Antibody variants against glycine cleavage system H protein

The starting design is an antibody Fv that sits against several strands and neighboring loops of the glycine cleavage system H protein from Flavobacteriales. Every structure and binding outcome here is predicted by computation, and none is measured.

Target: MLIPKNHYYTENHLWLRKIGLYDFCVGITDFAQKEIGEIHLVEYMRQESIIGKENHFGAIHGINKTFSLVAPCEFQIVEMNENVAVKPSHINTDPYNSWFFILSTHISTNEFLTCEEYLQITK

Starting design: VH: QVQLQQSGPRLVRPSQTLSLTCAISGDLVLTSRSAWSWIRQSPSRGLEWLGRTVYFSQWTNKYAVSVESRITVNPDTSRNQFTLQLNSVTPEDTALYYCARIPFGEDKPYYFDYWGQGTLVTVSS VL: QSALTQPASVSGSPGQSITISCTGTSSVEFFFNRVHWYQQHPDKAPKVLLYEVSQRPSGVSSRFSGSKSGNTASLTISGLQAEDQADYHCQSYVLFLVAVFGGGTKLTVL

A model of the two together, with the target as the first chain:
Amino acid sequence: MLIPKNHYYTENHLWLRKIGLYDFCVGITDFAQKEIGEIHLVEYMRQESIIGKENHFGAIHGINKTFSLVAPCEFQIVEMNENVAVKPSHINTDPYNSWFFILSTHISTNEFLTCEEYLQITK
Amino acid sequence: QVQLQQSGPRLVRPSQTLSLTCAISGDLVLTSRSAWSWIRQSPSRGLEWLGRTVYFSQWTNKYAVSVESRITVNPDTSRNQFTLQLNSVTPEDTALYYCARIPFGEDKPYYFDYWGQGTLVTVSS
Amino acid sequence: QSALTQPASVSGSPGQSITISCTGTSSVEFFFNRVHWYQQHPDKAPKVLLYEVSQRPSGVSSRFSGSKSGNTASLTISGLQAEDQADYHCQSYVLFLVAVFGGGTKLTVL
Repeated sequence: MLIPKNHYYTENHLWLRKIGLYDFCVGITDFAQKEIGEIHLVEYMRQESIIGKENHFGAIHGINKTFSLVAPCEFQIVEMNENVAVKPSHINTDPYNSWFFILSTHISTNEFLTCEEYLQITK
Repeated sequence: QVQLQQSGPRLVRPSQTLSLTCAISGDLVLTSRSAWSWIRQSPSRGLEWLGRTVYFSQWTNKYAVSVESRITVNPDTSRNQFTLQLNSVTPEDTALYYCARIPFGEDKPYYFDYWGQGTLVTVSS
Repeated sequence: QSALTQPASVSGSPGQSITISCTGTSSVEFFFNRVHWYQQHPDKAPKVLLYEVSQRPSGVSSRFSGSKSGNTASLTISGLQAEDQADYHCQSYVLFLVAVFGGGTKLTVL
């Protein structure tokens, strides 16, 4: 199971890679994609919306289960990856390059899990 | 040092396609640390951002709503350049066209730090 | 569609201070301090003057300062000099790396 060290994580199995001062690429972890199985649909999320902590903002549908996307913090969706919507099975083969969207947030990276902390919750 | 060198025609007839090229030196078009944009300027509209391409594990493009049905911005990694194509031009597309770079990263602010020299394109019969 | 609004022109005398405003609608992202200012002299490309509301790049005089209140950013030029005569553009974002510019302000130094 891959858990890259240059990413941040959430308890709900999102990974975040910082790409700017407030901005992160976001996807689901290798752990999560294995639990979901082959992914055939990612539900659309509204751009420009500010989403509150713990709110549901989307879903991923796979052969084993539907995975709910839960906000780890207050954020704004500032870009969607349309290529993932066209070929969602790329999430299964390359989860850490198959980002779903870009978010912007004022929340400190200290609020997210490190690679080591995330490993502990997957045991 | 980064330089952006523009090339392309300065006169285009109405209904034709406007094509411009921006050659990059001192950086790579295939990078995950910069976005590549086209901006135009006219007396009536001022500076107008048209679109950009950026590489996030794959190329992603965004365009201004005003031109999105007619515009394409394409990277060319083999020649280290990017292009603008604007279809079905009218005299209202007459403007000074710039290419420009936005660097980004964990500690980089997002502003246009390097601009091409500008290409004045006239759309006229 | 949402835009950035600037006054078309401002003027001042040498040694005075002037302020140029930039007001955005709710679609323009001032929330993350993504407001930048560019100075443009005739026949030249714009050049960044201030970034993130108030930060000066290396080589920009401390006579140039910036501030923000709500959806309005301000560029202040103190100790006005003849070479400050130029066009000034504010710029922000509506989405990630999707830019919008204000209409520009022509500064005349009398």

Antibody residues are marked HC (heavy chain) or LC (light chain) and numbered sequentially along each chain; unmarked residues belong to the target. CDR-H2 lies over I19, W99 and I102, while CDR-H3 follows the stretch from K18 to D23. LC F96 reaches I19, V78 and I102. Salt bridges join HC R52 to E79 and LC R34 to D23. Each design makes one swap in the template, meaning the best design so far.

Problem: LC E29, in CDR-L1, only grazes Q76. What does LC E29T do?

Solution: The swap is predicted to be neutral, and the template stays. Threonine makes no lasting target contact, which suggests that the glutamate contributes little.

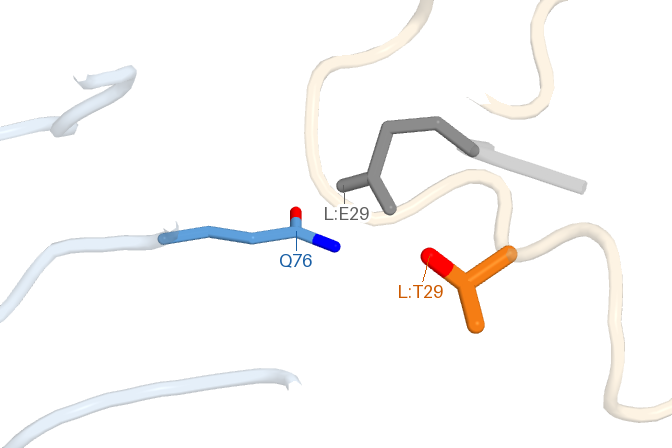
LC E29T is shown near Q76, with the old side chain gray, the new one orange and the target blue. In every panel, a dashed line is a polar contact in that particular model; the text follows the consensus of the predictions, so the two can differ.

Problem: LC R34, in CDR-L1, forms a salt bridge with D23 and a hydrogen bond to S104. How does LC R34Y fare?

Solution: Predicted binding is far weaker, so arginine stays. This design cannot be placed reliably on the target, leaving its contacts unknown. A likely cause is that uncharged tyrosine cannot replace the charge pairing with D23.

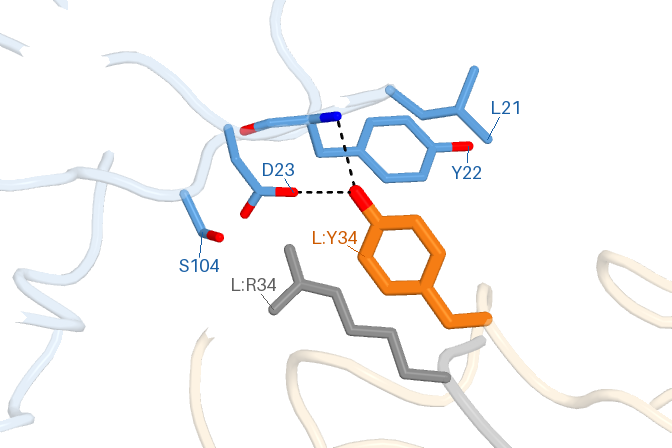
LC R34Y is shown with L21, Y22, D23 and S104.

Problem: HC Y110, in CDR-H3, rests against G20 and D23 and hydrogen-bonds to D23. What follows from HC Y110F?

Solution: Predicted binding is far stronger, and this design becomes the template. Phenylalanine gives up the hydrogen bond, keeps the packing and also reaches I19. Nearby, HC G105 gains a backbone hydrogen bond with G20, and HC E106 bonds to Y8. Without its hydroxyl, the ring may let the loop settle more closely.

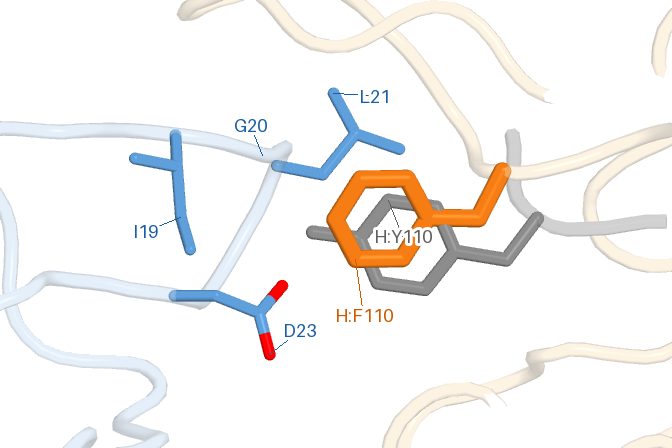
HC Y110F is shown with I19, G20, L21 and D23.

Problem: HC F56, in CDR-H2, contacts I19, C25, W99 and I102, and its backbone hydrogen-bonds to W99. What is the effect of HC F56L?

Solution: The predicted effect is positive, and the swap joins the template. Leucine keeps C25, W99 and the backbone bond, while HC T60 gains contacts with E79 and W99. Since leucine itself touches less, the benefit may come from a smaller, more flexible side chain letting its neighbors seat better.

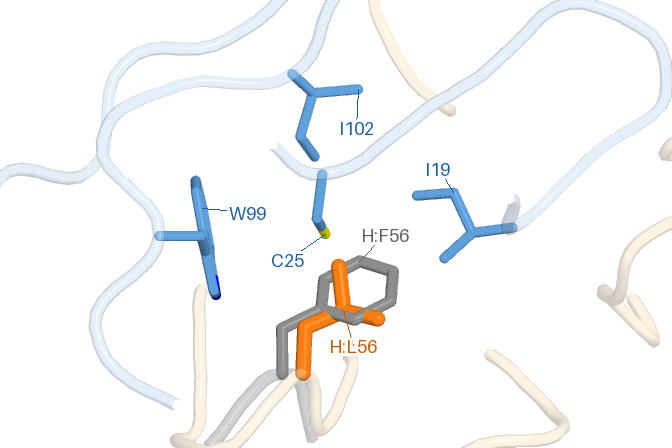
HC F56L is shown with I19, C25, W99 and I102.

Problem: HC Q58, in CDR-H2, hydrogen-bonds to N81 and leans on N83. Does HC Q58L change anything?

Solution: Predicted binding is about the same, and the template is kept. Leucine loses the hydrogen bond but lies against N83 and W99, perhaps an even trade.

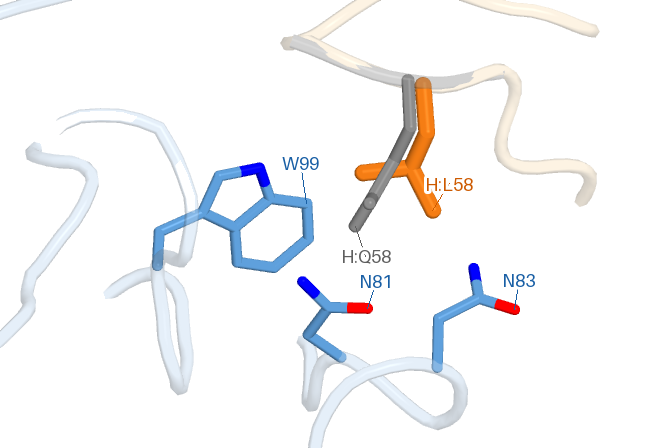
HC Q58L is shown with N81, N83 and W99.

Problem: HC P109, in CDR-H3, just brushes L21. What happens with HC P109L?

Solution: The swap is predicted to weaken binding and is dropped. Leucine does pack against L21, but adjacent HC F110 loses its contact with D23. Proline's rigidity probably helps shape the loop.

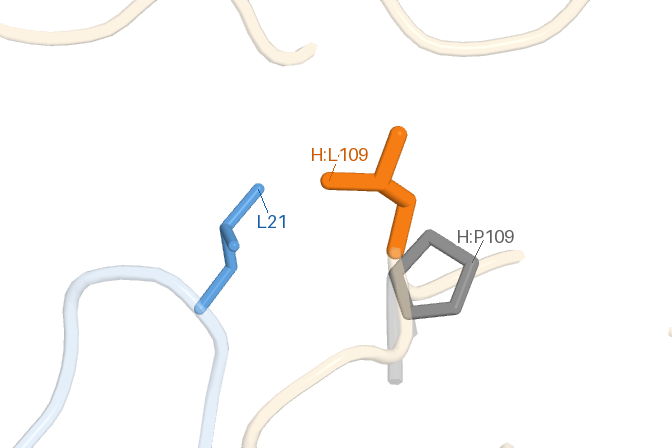
HC P109L is shown beside L21.

Problem: HC F104, in CDR-H3, makes only glancing contact with I19. How does HC F104L compare?

Solution: It is predicted to be beneficial and is carried into the template. Leucine also only grazes I19, so direct contact does not explain the gain. Hydrogen bonds appear elsewhere, from HC S57 to R17, HC Q58 to the N97 backbone and HC E106 to Y8, hinting at a small adjustment in fit.

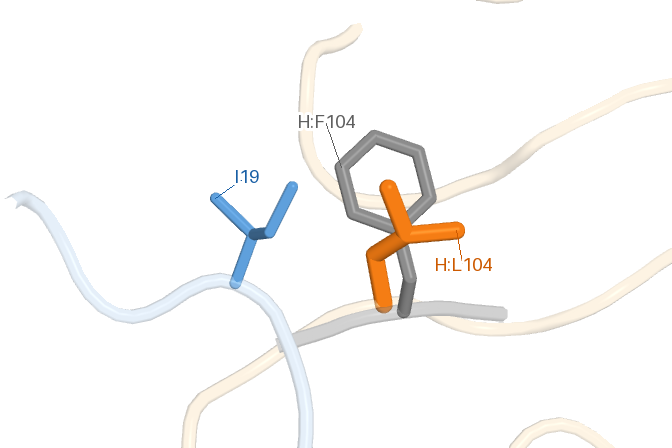
HC F104L is shown beside I19.

Problem: LC F30, in CDR-L1, lies against Q76. What does LC F30I do?

Solution: The predicted effect is neutral, leaving the template as it is. Isoleucine has no persistent target contact, so the packing against Q76 seems dispensable.

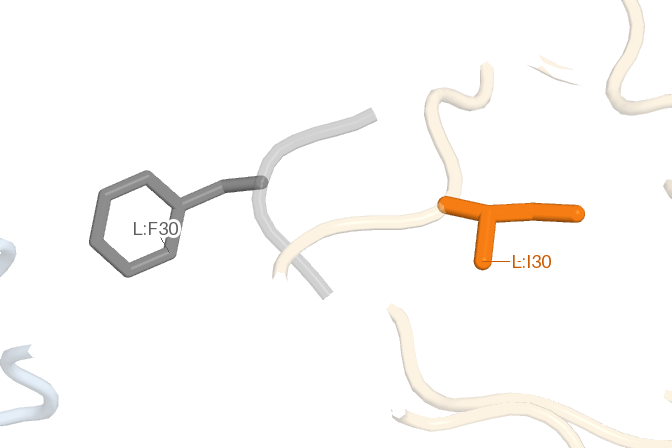
LC F30I is shown with the old binder laid onto the new pose.

Problem: LC F31, in CDR-L1, lightly touches S104. What comes of LC F31R?

Solution: Predicted binding is essentially unchanged, and the swap is not kept. Arginine meets I50 and hydrogen-bonds to Q76, while its backbone bonds to H106. These gains may only repay the cost of ordering a long, well-hydrated side chain.

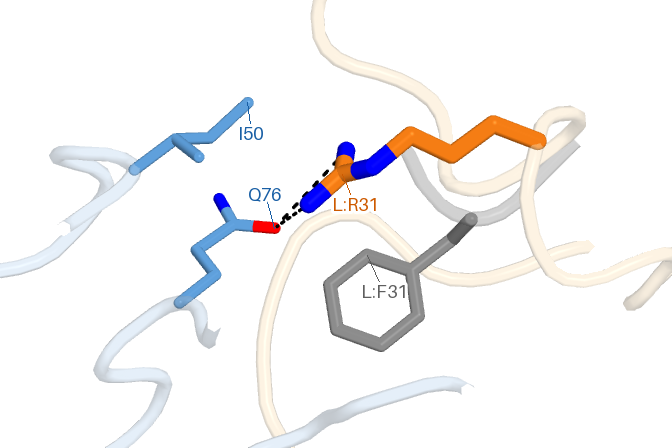
LC F31R is shown with I50 and Q76, the old binder laid onto the new pose.

Problem: HC R52, in CDR-H2, forms a salt bridge with E79. How does the design with HC R52Y fare?

Solution: The predicted effect is negative, so the template keeps arginine. Tyrosine scarcely reaches E79, and HC T60 loses its hydrogen bond to that residue. HC K62, in the framework, forms its own salt bridge with E79, which apparently does not make up the loss.

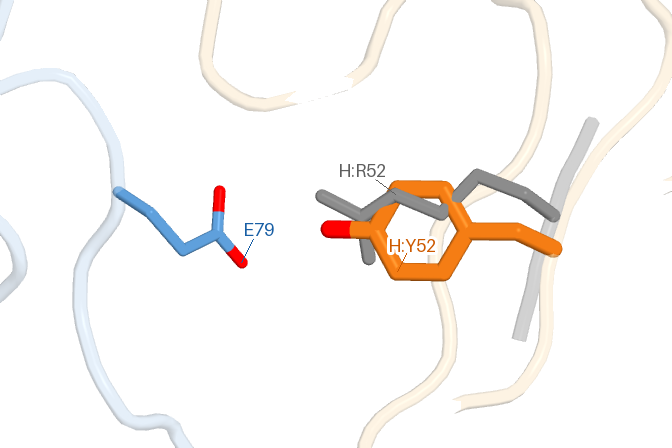
HC R52Y is shown beside E79.

Problem: HC S57, in CDR-H2, hydrogen-bonds to R17 and N97 and sits against N97. What is expected of HC S57G?

Solution: The swap is predicted to be neutral and is set aside. Glycine only skims both residues, but the HC L56 backbone picks up a hydrogen bond to R17, which may compensate.

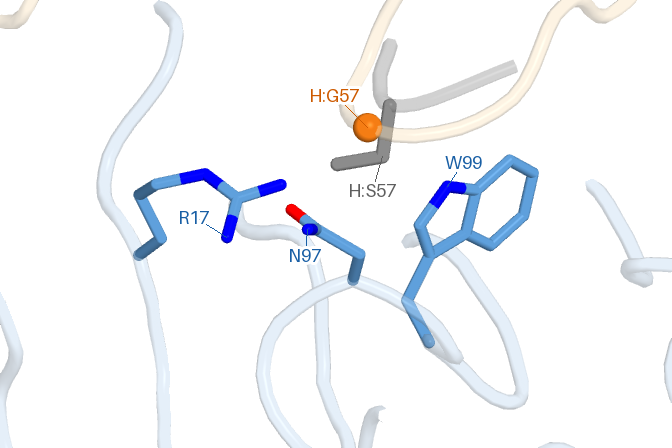
HC S57G is shown with R17, N97 and W99.

Problem: In the current template, HC L56 contacts I19, C25 and W99, with a backbone hydrogen bond to W99. What does HC L56H do?

Solution: Predicted binding is weaker, and leucine stays. Histidine retains I19, C25 and the backbone bond but no longer packs against W99, and hydrogen bonds to R17, N97 and Y8 are lost elsewhere. A polar ring probably suits this hydrophobic patch poorly.

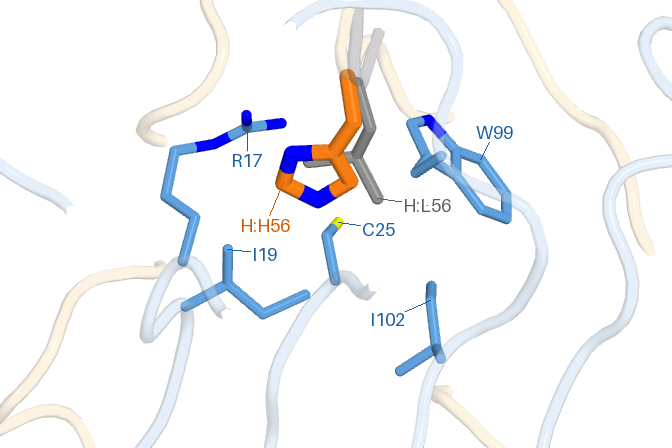
HC L56H is shown with R17, I19, C25, W99 and I102.

Problem: LC F31 has only its light contact with S104. How does LC F31L compare?

Solution: There is no clear change in predicted binding, so the template stands. Leucine merely brushes Q76. With aromatic, charged and aliphatic side chains faring alike, this position appears permissive.

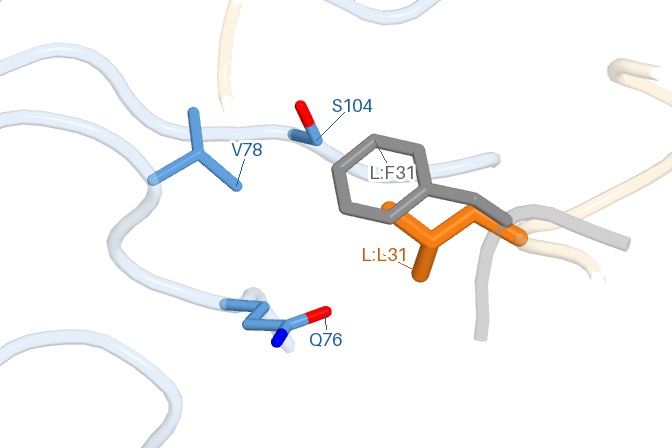
LC F31L is shown with Q76, V78 and S104.

Problem: HC Q58 now hydrogen-bonds to N81, N83 and the N97 backbone, and rests on N83. What follows from HC Q58G?

Solution: Predicted binding holds about level, and the template is unchanged. Glycine keeps only a faint contact with N83. The glutamine's hydrogen bonds may be worth little more than the bonds to water they replace, which also fits the result with leucine.

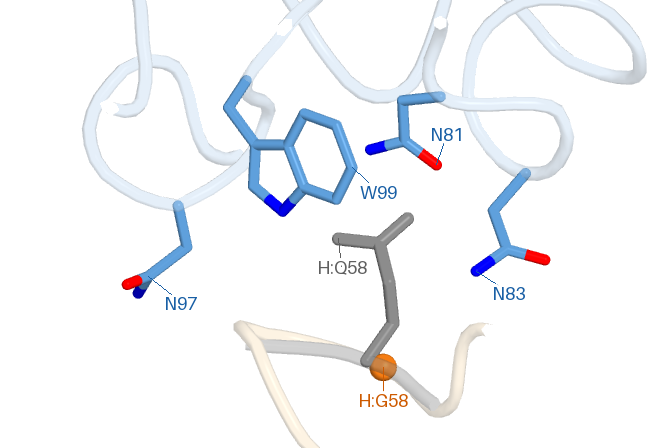
HC Q58G is shown with N81, N83, N97 and W99.

Problem: HC G105, in CDR-H3, makes backbone-to-backbone hydrogen bonds with I19 and G20. What is the effect of HC G105W?

Solution: The swap is predicted to be deleterious and is discarded. Tryptophan only grazes I19, G20 and L21. The backbone bonds disappear, as does one between HC K108 and L21, so the bulk likely holds the loop away from the target's main chain.

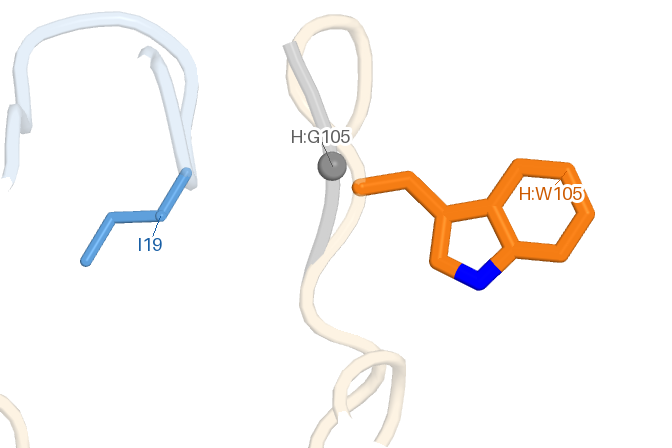
HC G105W is shown beside I19.

Problem: HC L56 lies against I19, C25 and W99 and bonds to W99 through its backbone. What happens with HC L56I?

Solution: The predicted effect is neutral, and leucine is retained. Isoleucine keeps the packing and backbone bond with W99 but loses I19 and C25. Taken together, the variants suggest that a medium aliphatic side chain against W99 fits better than either ring.

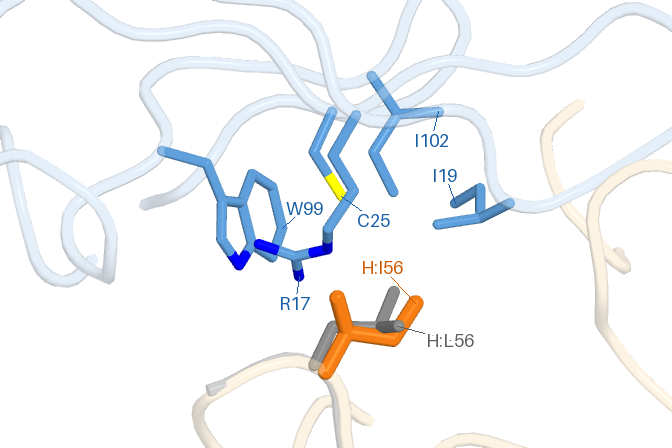
HC L56I is shown with R17, I19, C25, W99 and I102.

The best design of the series carries HC F56L/F104L/Y110F. Its predicted binding is far stronger than that of the starting design, and its interface is modelled with confidence.

Best design: VH: QVQLQQSGPRLVRPSQTLSLTCAISGDLVLTSRSAWSWIRQSPSRGLEWLGRTVYLSQWTNKYAVSVESRITVNPDTSRNQFTLQLNSVTPEDTALYYCARIPLGEDKPFYFDYWGQGTLVTVSS VL: QSALTQPASVSGSPGQSITISCTGTSSVEFFFNRVHWYQQHPDKAPKVLLYEVSQRPSGVSSRFSGSKSGNTASLTISGLQAEDQADYHCQSYVLFLVAVFGGGTKLTVL

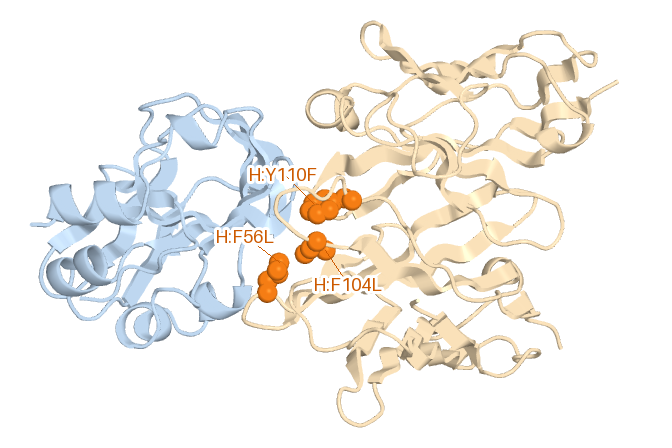
The whole final complex is shown with the target pale blue, the binder pale orange and the side chains that differ from the start as orange spheres.

Against this target, the predictions favor nonpolar packing around I19 and W99, flanked by arginines at LC 34 and HC 52 that pair with D23 and E79. They prefer phenylalanine to tyrosine at HC 110, leucine or isoleucine at HC 56, and leucine to phenylalanine at HC 104. HC G105 and HC P109 appear to keep CDR-H3 in shape for backbone pairing with I19 through L21. LC L95 and LC F96 cover V78, although no swap tests their importance.

LC 29, 30 and 31 and HC 57 and 58 tolerate the swaps tried, even when hydrogen bonds come or go. The predictions argue against tyrosine in place of either arginine, a ring at HC 56, a bulky side chain at HC 105, and trading HC P109 for leucine.